Designing a minibinder against a plant SPOC-like domain

The starting design is a helical minibinder of 70 residues, modelled against the AIPP2-like SPOC-like domain-containing protein of Buddleja alternifolia.

Starting design: MSFYFSFFKYFLRFLEKFKERFKDSDFKELAKLFFKRFNDFLESGGNSEEALYRFFKAFVEYIREYLRRR

Target: MYTIVGCGIRLNPKITIKDDKEENDDLPKTHSPSDESHHDRHVYAEPLIRSIWGGRFNVYTGVTYTAVEGFSAFVSSKACKKVYEEAVQFPPVLRLDMLLKSCVWPKSFEESGPSDDSIAIYFFPTLMKYEGIYDTLVFDMITGDLALRAFLGKAELLIFTSLDLPLPISRFQGKIYLWGALRGKM

In silico complex, binder last:
């Protein structure tokens, strides 16, 4: 089982050294009592200003499929380069399975849940006219405790609602939103 | 201020989506639980932003259980 990659996540013990986290210089970040001394008021993950993908979801519930238009994807400010490289290759239509969140919940999230470092990608409606259907999808995922999953070659994209995130980052502009993590070996 | 109003409107839209899936008596009980927990949290010194979020999460859990029972 591979660990979710959102930058700052410790490497999967079973994975080789070839992850691209070597660009972050967080090696000196030994945990010691001094780690909070950075006034790490510090920056939570946030969507980068420029969208790297625009497209639609084709969501399969196991019985029917529903097309949902009008998504823009934004890479997390804390995402590593590999996330960017995957996201620019997203197809114009993401084919997603809608399934119980428990079926795809990464093992690394079970101990302490996801954090802002877990976010690879944000998904928002491109235009105001798409907000209604976006919120409907979010509400359905919330009530059913659901997640979305796409297979992207050698990686999986998992999409959750931000209700699963810690309070400081659970809302964007007052609303629960969709965020993605990448799982798998390249 | 506008965050508080904005999230409240979002919560109302969420409620409207699922209101017709409740019996009227069940919806009234949910409303009572919501207001009781909200008031208890504020009286204990909680801030309104955290209170709204806590109630949203509690409401979601209640809906999940209610729908599971059908």

The binder rests on its first and third helices. Helix 1 gathers aromatic side chains around the target's Phe139 and sets basic ones against Asp135 and Asp140. Helix 3 covers the target's Ile142, Leu163 and Leu167, with salt bridges to Arg171 at one end and Asp145 at the other. Throughout, residues numbered above 100 belong to the target and the rest to the binder.

All structures and binding outcomes here are computed predictions, not experimental measurements. Each variant is made from and compared with the current lead, the best design so far.

Problem: The first variant combines Y10Q, E49L and F56N. Binder Tyr10, in helix 1, touches Phe139, Lys175 and Ile176 and hydrogen-bonds to the Ile176 backbone. In helix 3, Glu49 pairs with Arg171, and Phe56 lies against Ile142, Leu163 and Ile176. What happens?

Solution: The variant is predicted to bind far worse, and it cannot be placed reliably on the target. Losing the aromatic packing and the salt bridge probably explains this, though the swaps cannot be weighed separately.

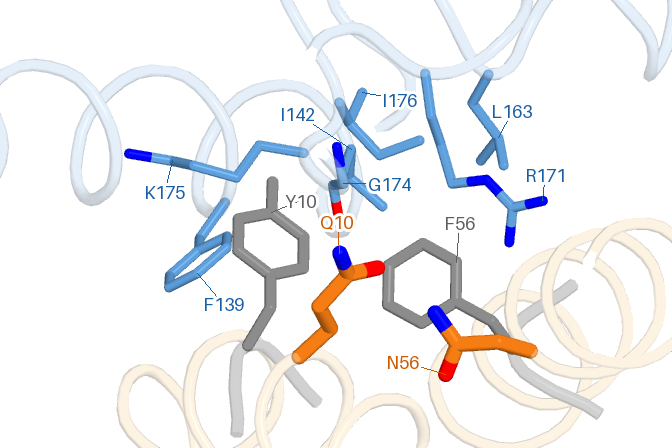
Y10Q and F56N overlaid on the earlier pose near target Phe139, Leu163 and Ile176, with old side chains gray, new ones orange and target residues blue. These views use one predicted model apiece and draw its polar contacts as dashes; the description keeps to bonds found in a majority of the models.

Problem: E49R reverses the charge of the helix 3 glutamate that pairs with target Arg171. How does the calculation respond?

Solution: It strongly disfavors the swap and finds no dependable binding position. An attraction to Arg171 has likely become a repulsion.

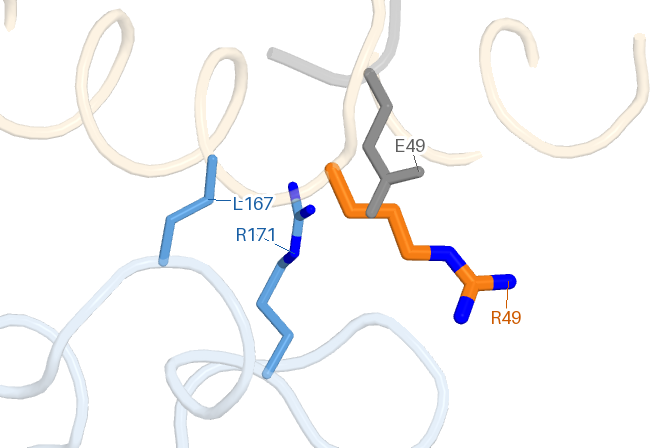
E49R overlaid on the earlier pose, beside target Leu167 and Arg171.

Problem: F14T, F18L and R64T come together. Both helix 1 phenylalanines touch target Phe139 and Thr143, and Phe14 also reaches Ile142. Arg64, in helix 3, pairs with Asp145 and hydrogen-bonds to the Ile142 backbone. What follows?

Solution: Predicted binding is much worse, and the arrangement of the complex becomes uncertain. The smaller side chains plausibly give up both hydrophobic cover and charge pairing, but no single swap can be blamed.

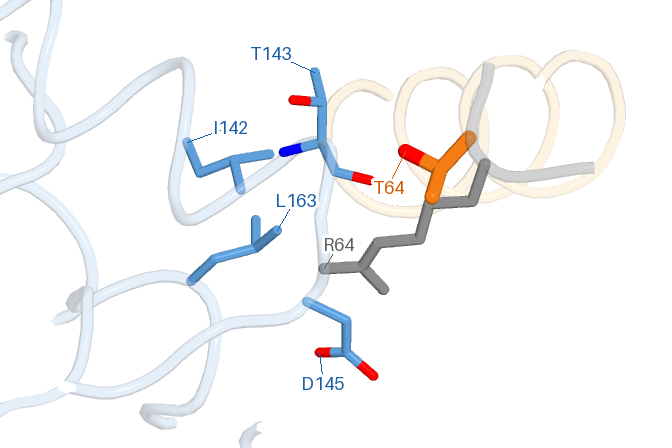
R64T overlaid on the earlier pose, near target Ile142, Thr143 and Asp145.

Problem: Leu67, near the end of helix 3, only grazes target Thr143. What does L67R do?

Solution: This variant is predicted to bind far better and becomes the current lead. Arg67 hydrogen-bonds to both the side chain and the backbone of Thr143, suggesting that a long hydrogen-bond donor suits this polar edge better than leucine. Helix 1 contacts also shift: Lys17 trades its Asp140 salt bridge for a hydrogen bond to Thr136, and Arg21 meets Phe139.

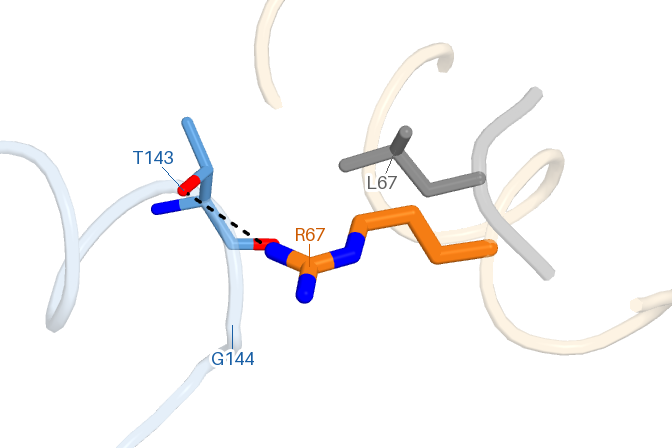
L67R beside target Thr143 and Gly144.

Problem: Binder Lys17 now lies against Asp135, Thr136 and Phe139, with a hydrogen bond to Thr136. How does K17R, which keeps the charge, fare?

Solution: It is heavily disfavored by the calculation. Arg17 forms a salt bridge with Asp140 and Tyr10 gains contacts, but Phe18 and Arg21 leave Phe139, and Phe7 leaves Arg171. Those losses may matter, though the contacts do not clearly explain so large a drop.

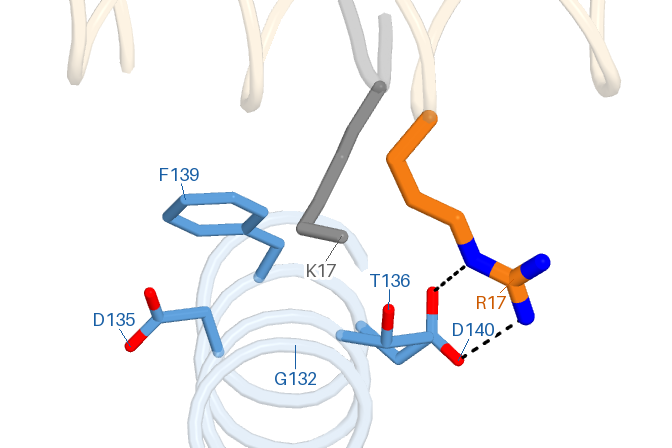
K17R among target Asp135, Thr136, Phe139 and Asp140.

Problem: F3N and F18V replace helix 1 aromatics. Phe3 has no lasting target contact in the current lead, while Phe18 touches Phe139. What is the effect?

Solution: The pair is favored by the calculation and joins L67R in the current lead. Asn3 stays off the target, Val18 still touches Phe139, and Phe7 gains contact with Ile176. Neither ring appears necessary, but which swap helps is unclear.

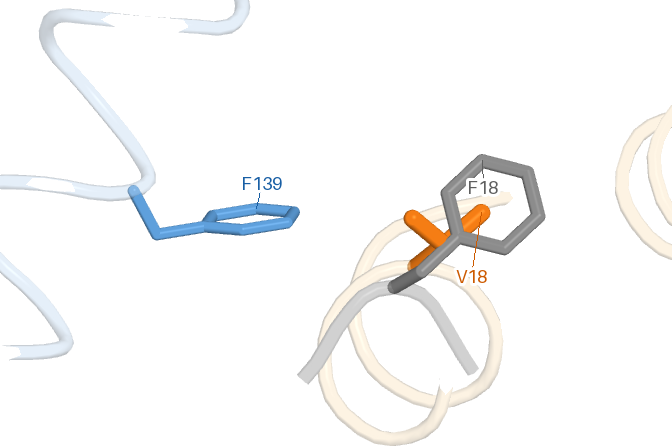
F18V next to target Phe139.

Problem: Binder Phe56 sits against target Leu163 and Ile176. What comes of F56L?

Solution: The variant is predicted to bind much worse. Leu56 loses Leu163 and scarcely reaches Ile176, from which Phe7 also withdraws. Leucine is hydrophobic too, but it seems too small to span this patch as a ring does.

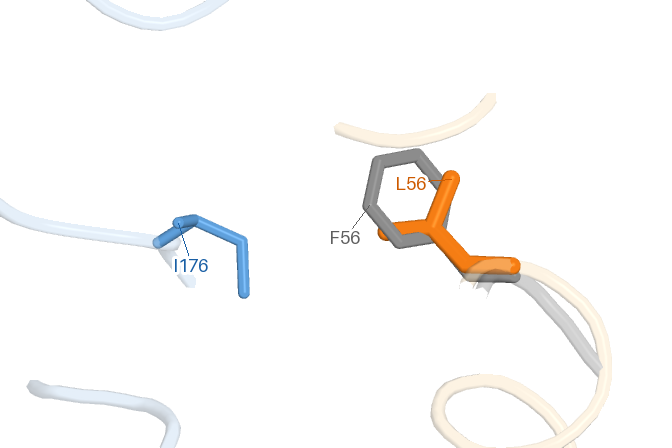
F56L near target Ile176, with the old binder overlaid on the new pose.

Problem: Phe7, in helix 1, contacts target Arg171, Gly174 and Ile176. How does the polar swap F7Q compare?

Solution: Predicted binding is about the same, so the current lead stays. Gln7 hydrogen-bonds to Arg171 and the Gly174 backbone, which may make up for the lost ring.

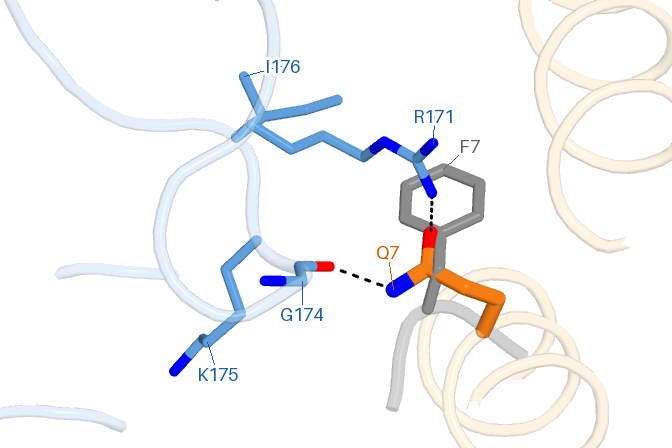
F7Q beside target Arg171, Gly174 and Ile176.

Problem: K17E and R64E turn basic residues acidic. Lys17 touches Asp135, Thr136 and Phe139. Arg64 engages Asp145 and the Ile142 backbone, while lying near the like charge of target Lys101. Which way does the prediction go?

Solution: The calculation strongly disfavors the variant and gives it no reliable placement. Both glutamates would face target aspartates, so repulsion is a likely cause.

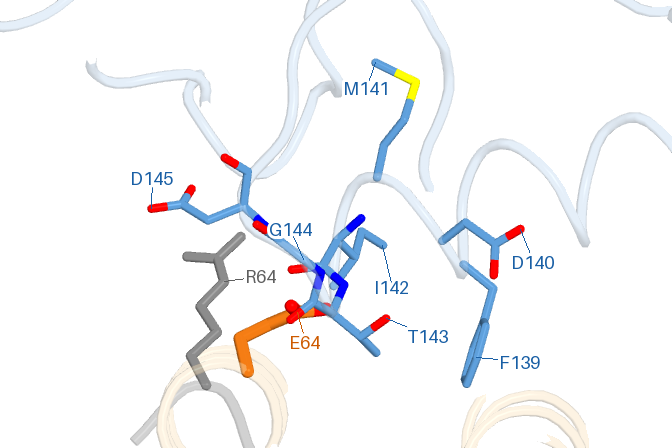
R64E overlaid on the earlier pose, near target Ile142, Thr143 and Asp145.

Problem: Consider F7N, K17L and R54Q. Phe7 lies along Arg171, Gly174 and Ile176, Lys17 meets Asp135, Thr136 and Phe139, and Arg54 in helix 3 just brushes Leu167. What results?

Solution: This combination is predicted to bind far worse. Asn7 hydrogen-bonds to Arg171 but loses Gly174 and Ile176, Leu17 loses Thr136, and Gln54 makes no lasting contact. Tyr53 and Phe56 also leave Ile176. Uncovering that residue and removing positive charge near the aspartates may both contribute.

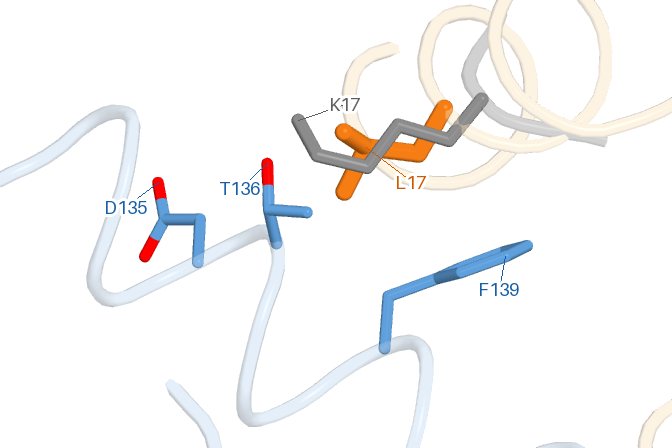
K17L against target Asp135, Thr136 and Phe139.

Problem: Lys57, in helix 3, rests on target Leu163. What does K57R change?

Solution: Predicted binding hardly moves, and the swap is not kept. Arg57 retains the contact and adds a hydrogen bond to the Leu163 backbone, which perhaps only replaces one made with water.

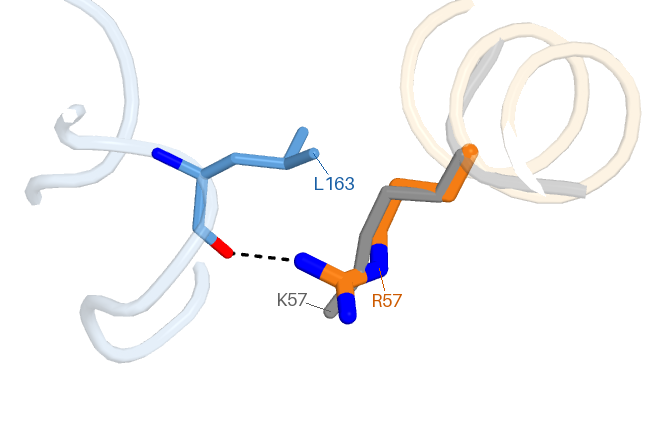
K57R beside target Leu163.

Problem: Glu50, in helix 3, lies against target Leu167. How does E50F fare?

Solution: It is strongly disfavored, with no trustworthy model of the complex. Although a ring might seem to suit a neighboring leucine, it may be too bulky here, or the negative charge near Arg171 may matter.

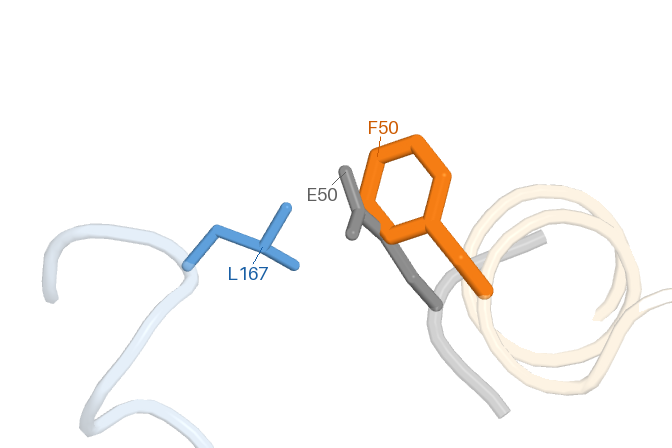
E50F overlaid on the earlier pose, next to target Leu167.

Problem: Y10S accompanies R64Q. Tyr10 touches target Lys175 and Ile176, while Arg64 pairs with Asp145 and bonds to the Ile142 backbone. What is expected?

Solution: The variant is predicted to bind much worse. Ser10 only skims Arg171 and Gly174. Gln64 keeps the backbone hydrogen bond but cannot form the salt bridge. Lost packing, lost charge or both could be responsible.

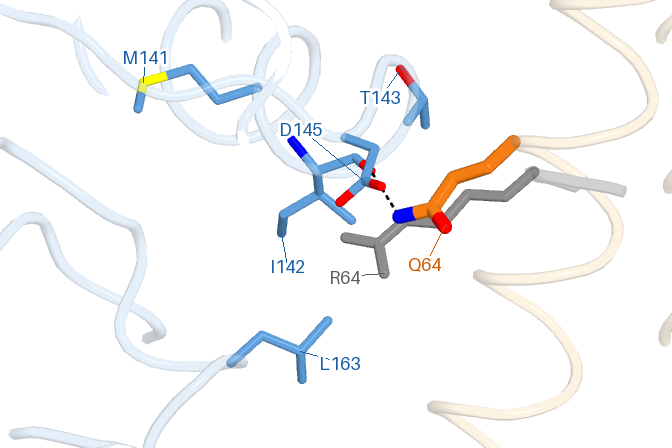
R64Q near target Ile142, Thr143 and Asp145.

Problem: K17R is now combined with L12Q and D24G. Lys17 contacts Asp135, Thr136 and Phe139, whereas Leu12 in helix 1 and Asp24 in helix 2 have no regular target partner. How does this set compare?

Solution: The calculation finds little difference, and the current lead stands. Arg17 hydrogen-bonds to Thr136 and the Gly132 backbone, while Gln12 and Gly24 stay off the target. Phe7 and Tyr53 lose Ile176, possibly offsetting the new bonds.

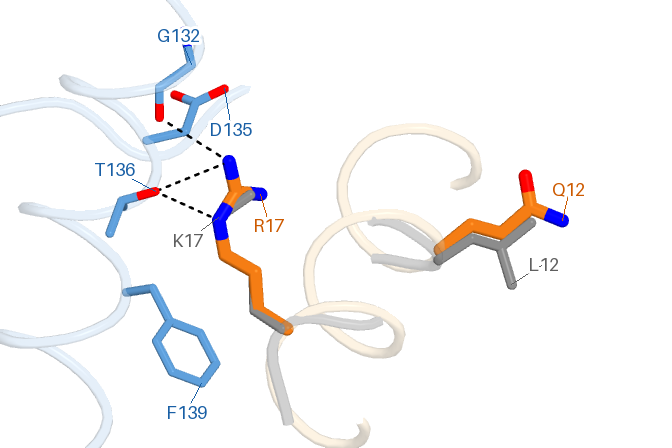
K17R and L12Q, with target Gly132, Asp135, Thr136 and Phe139.

Problem: Y10W enlarges the binder ring that lies against Lys175 and Ile176. What happens?

Solution: Predicted binding is essentially unchanged, so Tyr10 stays. Trp10 touches the same residues, although Phe56 loses Ile176. The site appears to accept either large aromatic.

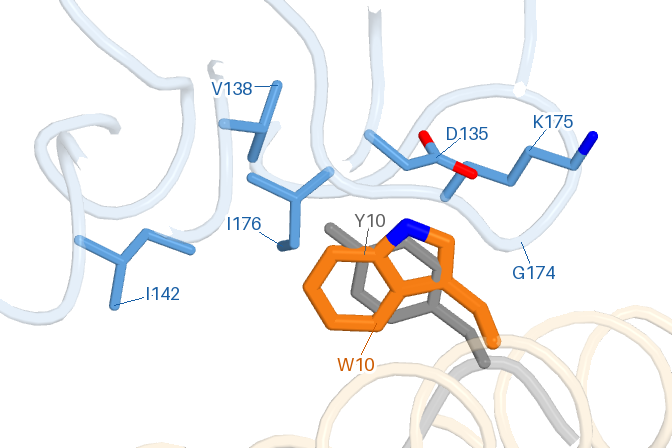
Y10W beside target Lys175 and Ile176.

Problem: A variant carries Y10E, R54K and F56M. Tyr10 meets Lys175 and Ile176, Arg54 lightly touches Leu167, and Phe56 spans Leu163 and Ile176. Where does it land?

Solution: It is predicted to bind worse. Glu10 keeps the tyrosine's partners and adds Arg171 and a hydrogen bond to the Ile176 backbone. Lys54 is off the target, and Met56 hardly reaches Leu163. Weaker packing at position 56 would agree with F56L, though it is not isolated here.

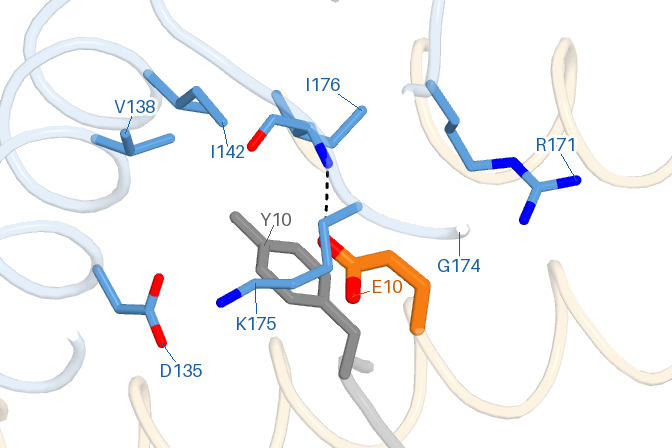
Y10E near target Arg171, Lys175 and Ile176.

Problem: F56Y adds a hydroxyl to the ring against target Leu163 and Ile176. What is the effect?

Solution: The calculation puts it about level with the current lead, which is retained. Tyr56 holds both contacts, supporting the idea that the ring is what counts here.

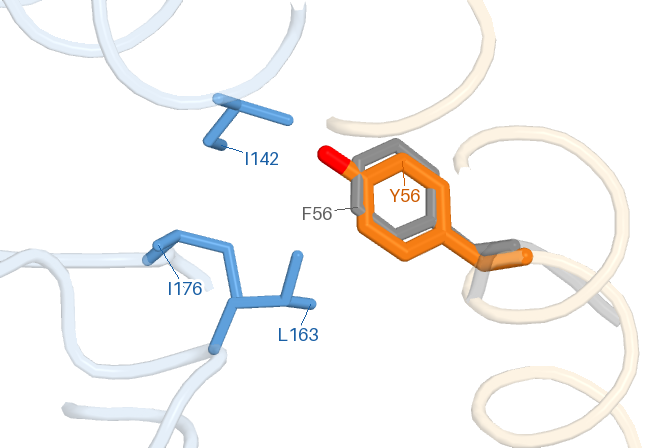
F56Y among target Ile142, Leu163 and Ile176.

Problem: K17R comes with F22L and E50D. Lys17 touches Asp135, Thr136 and Phe139, the loop residue Phe22 grazes Phe139, and Glu50 rests on Leu167. How does the variant fare?

Solution: It is predicted to bind better and becomes the current lead. Arg17 pairs with Asp140, Leu22 has no lasting contact, and Asp50 keeps Leu167 while adding a salt bridge to Arg171. That bridge is a plausible contributor, since Arg17 makes the same contacts in the disfavored variant with K17R alone. Still, the background differs, and no swap can take sole credit.

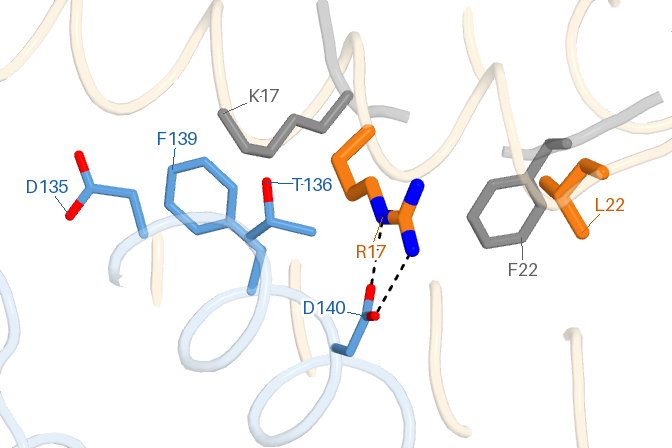
K17R and F22L, with target Thr136, Phe139 and Asp140.

This last lead is the best design overall. It carries F3N, K17R, F18V, F22L, E50D and L67R, has a confidently modelled interface, and is predicted to bind far better than the start.

Final design: MSNYFSFFKYFLRFLERVKERLKDSDFKELAKLFFKRFNDFLESGGNSEDALYRFFKAFVEYIREYRRRR

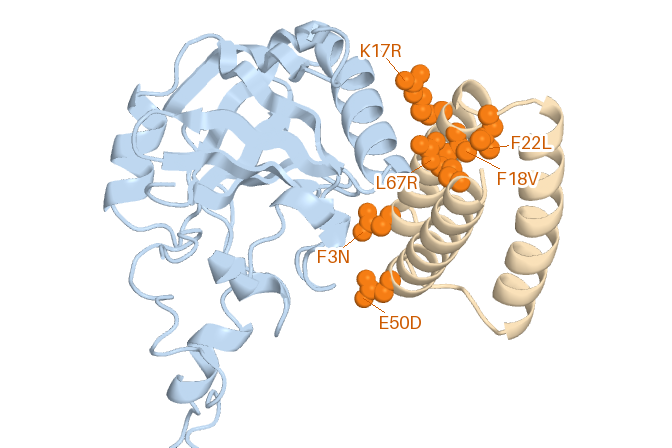
The whole final complex, with the target pale blue, the binder pale orange and side chains that differ from the start as orange spheres.

For this target, the predictions favor an aromatic center bordered by complementary charges. Binder Tyr10, Phe14, Tyr53 and Phe56 cover the target's Phe139, Ile142, Leu163 and Ile176. The evidence is clearest at position 56, where phenylalanine or tyrosine serves and leucine does not. Position 10 accepts tyrosine or tryptophan. Phe14 is changed only alongside other residues and Tyr53 never, so their roles rest mainly on modelled contacts.

At the edges, the calculation favors acidic residues at binder positions 49 and 50, facing Arg171, and basic ones toward the target's aspartates: Arg13 at Asp135, Arg17 and Arg21 at Asp140, and Arg64 at Asp145. Whether lysine or arginine suits position 17 depends on the surrounding sequence. Arginine at 67, beside Thr143, gives the only predicted gain traceable to a single swap, although the final model shows packing there without the earlier hydrogen bonds. Position 7 tolerates glutamine, and position 57 arginine.

The predictions argue against a positive charge at 49, phenylalanine at 50 and loss of the ring at 56. Every variant that removes Arg64, the ring at 10 or the positive charge at 17 is also disfavored, though always with other swaps present. An added hydrogen bond or salt bridge does not by itself ensure better predicted binding, so each should be judged together with the packing around it.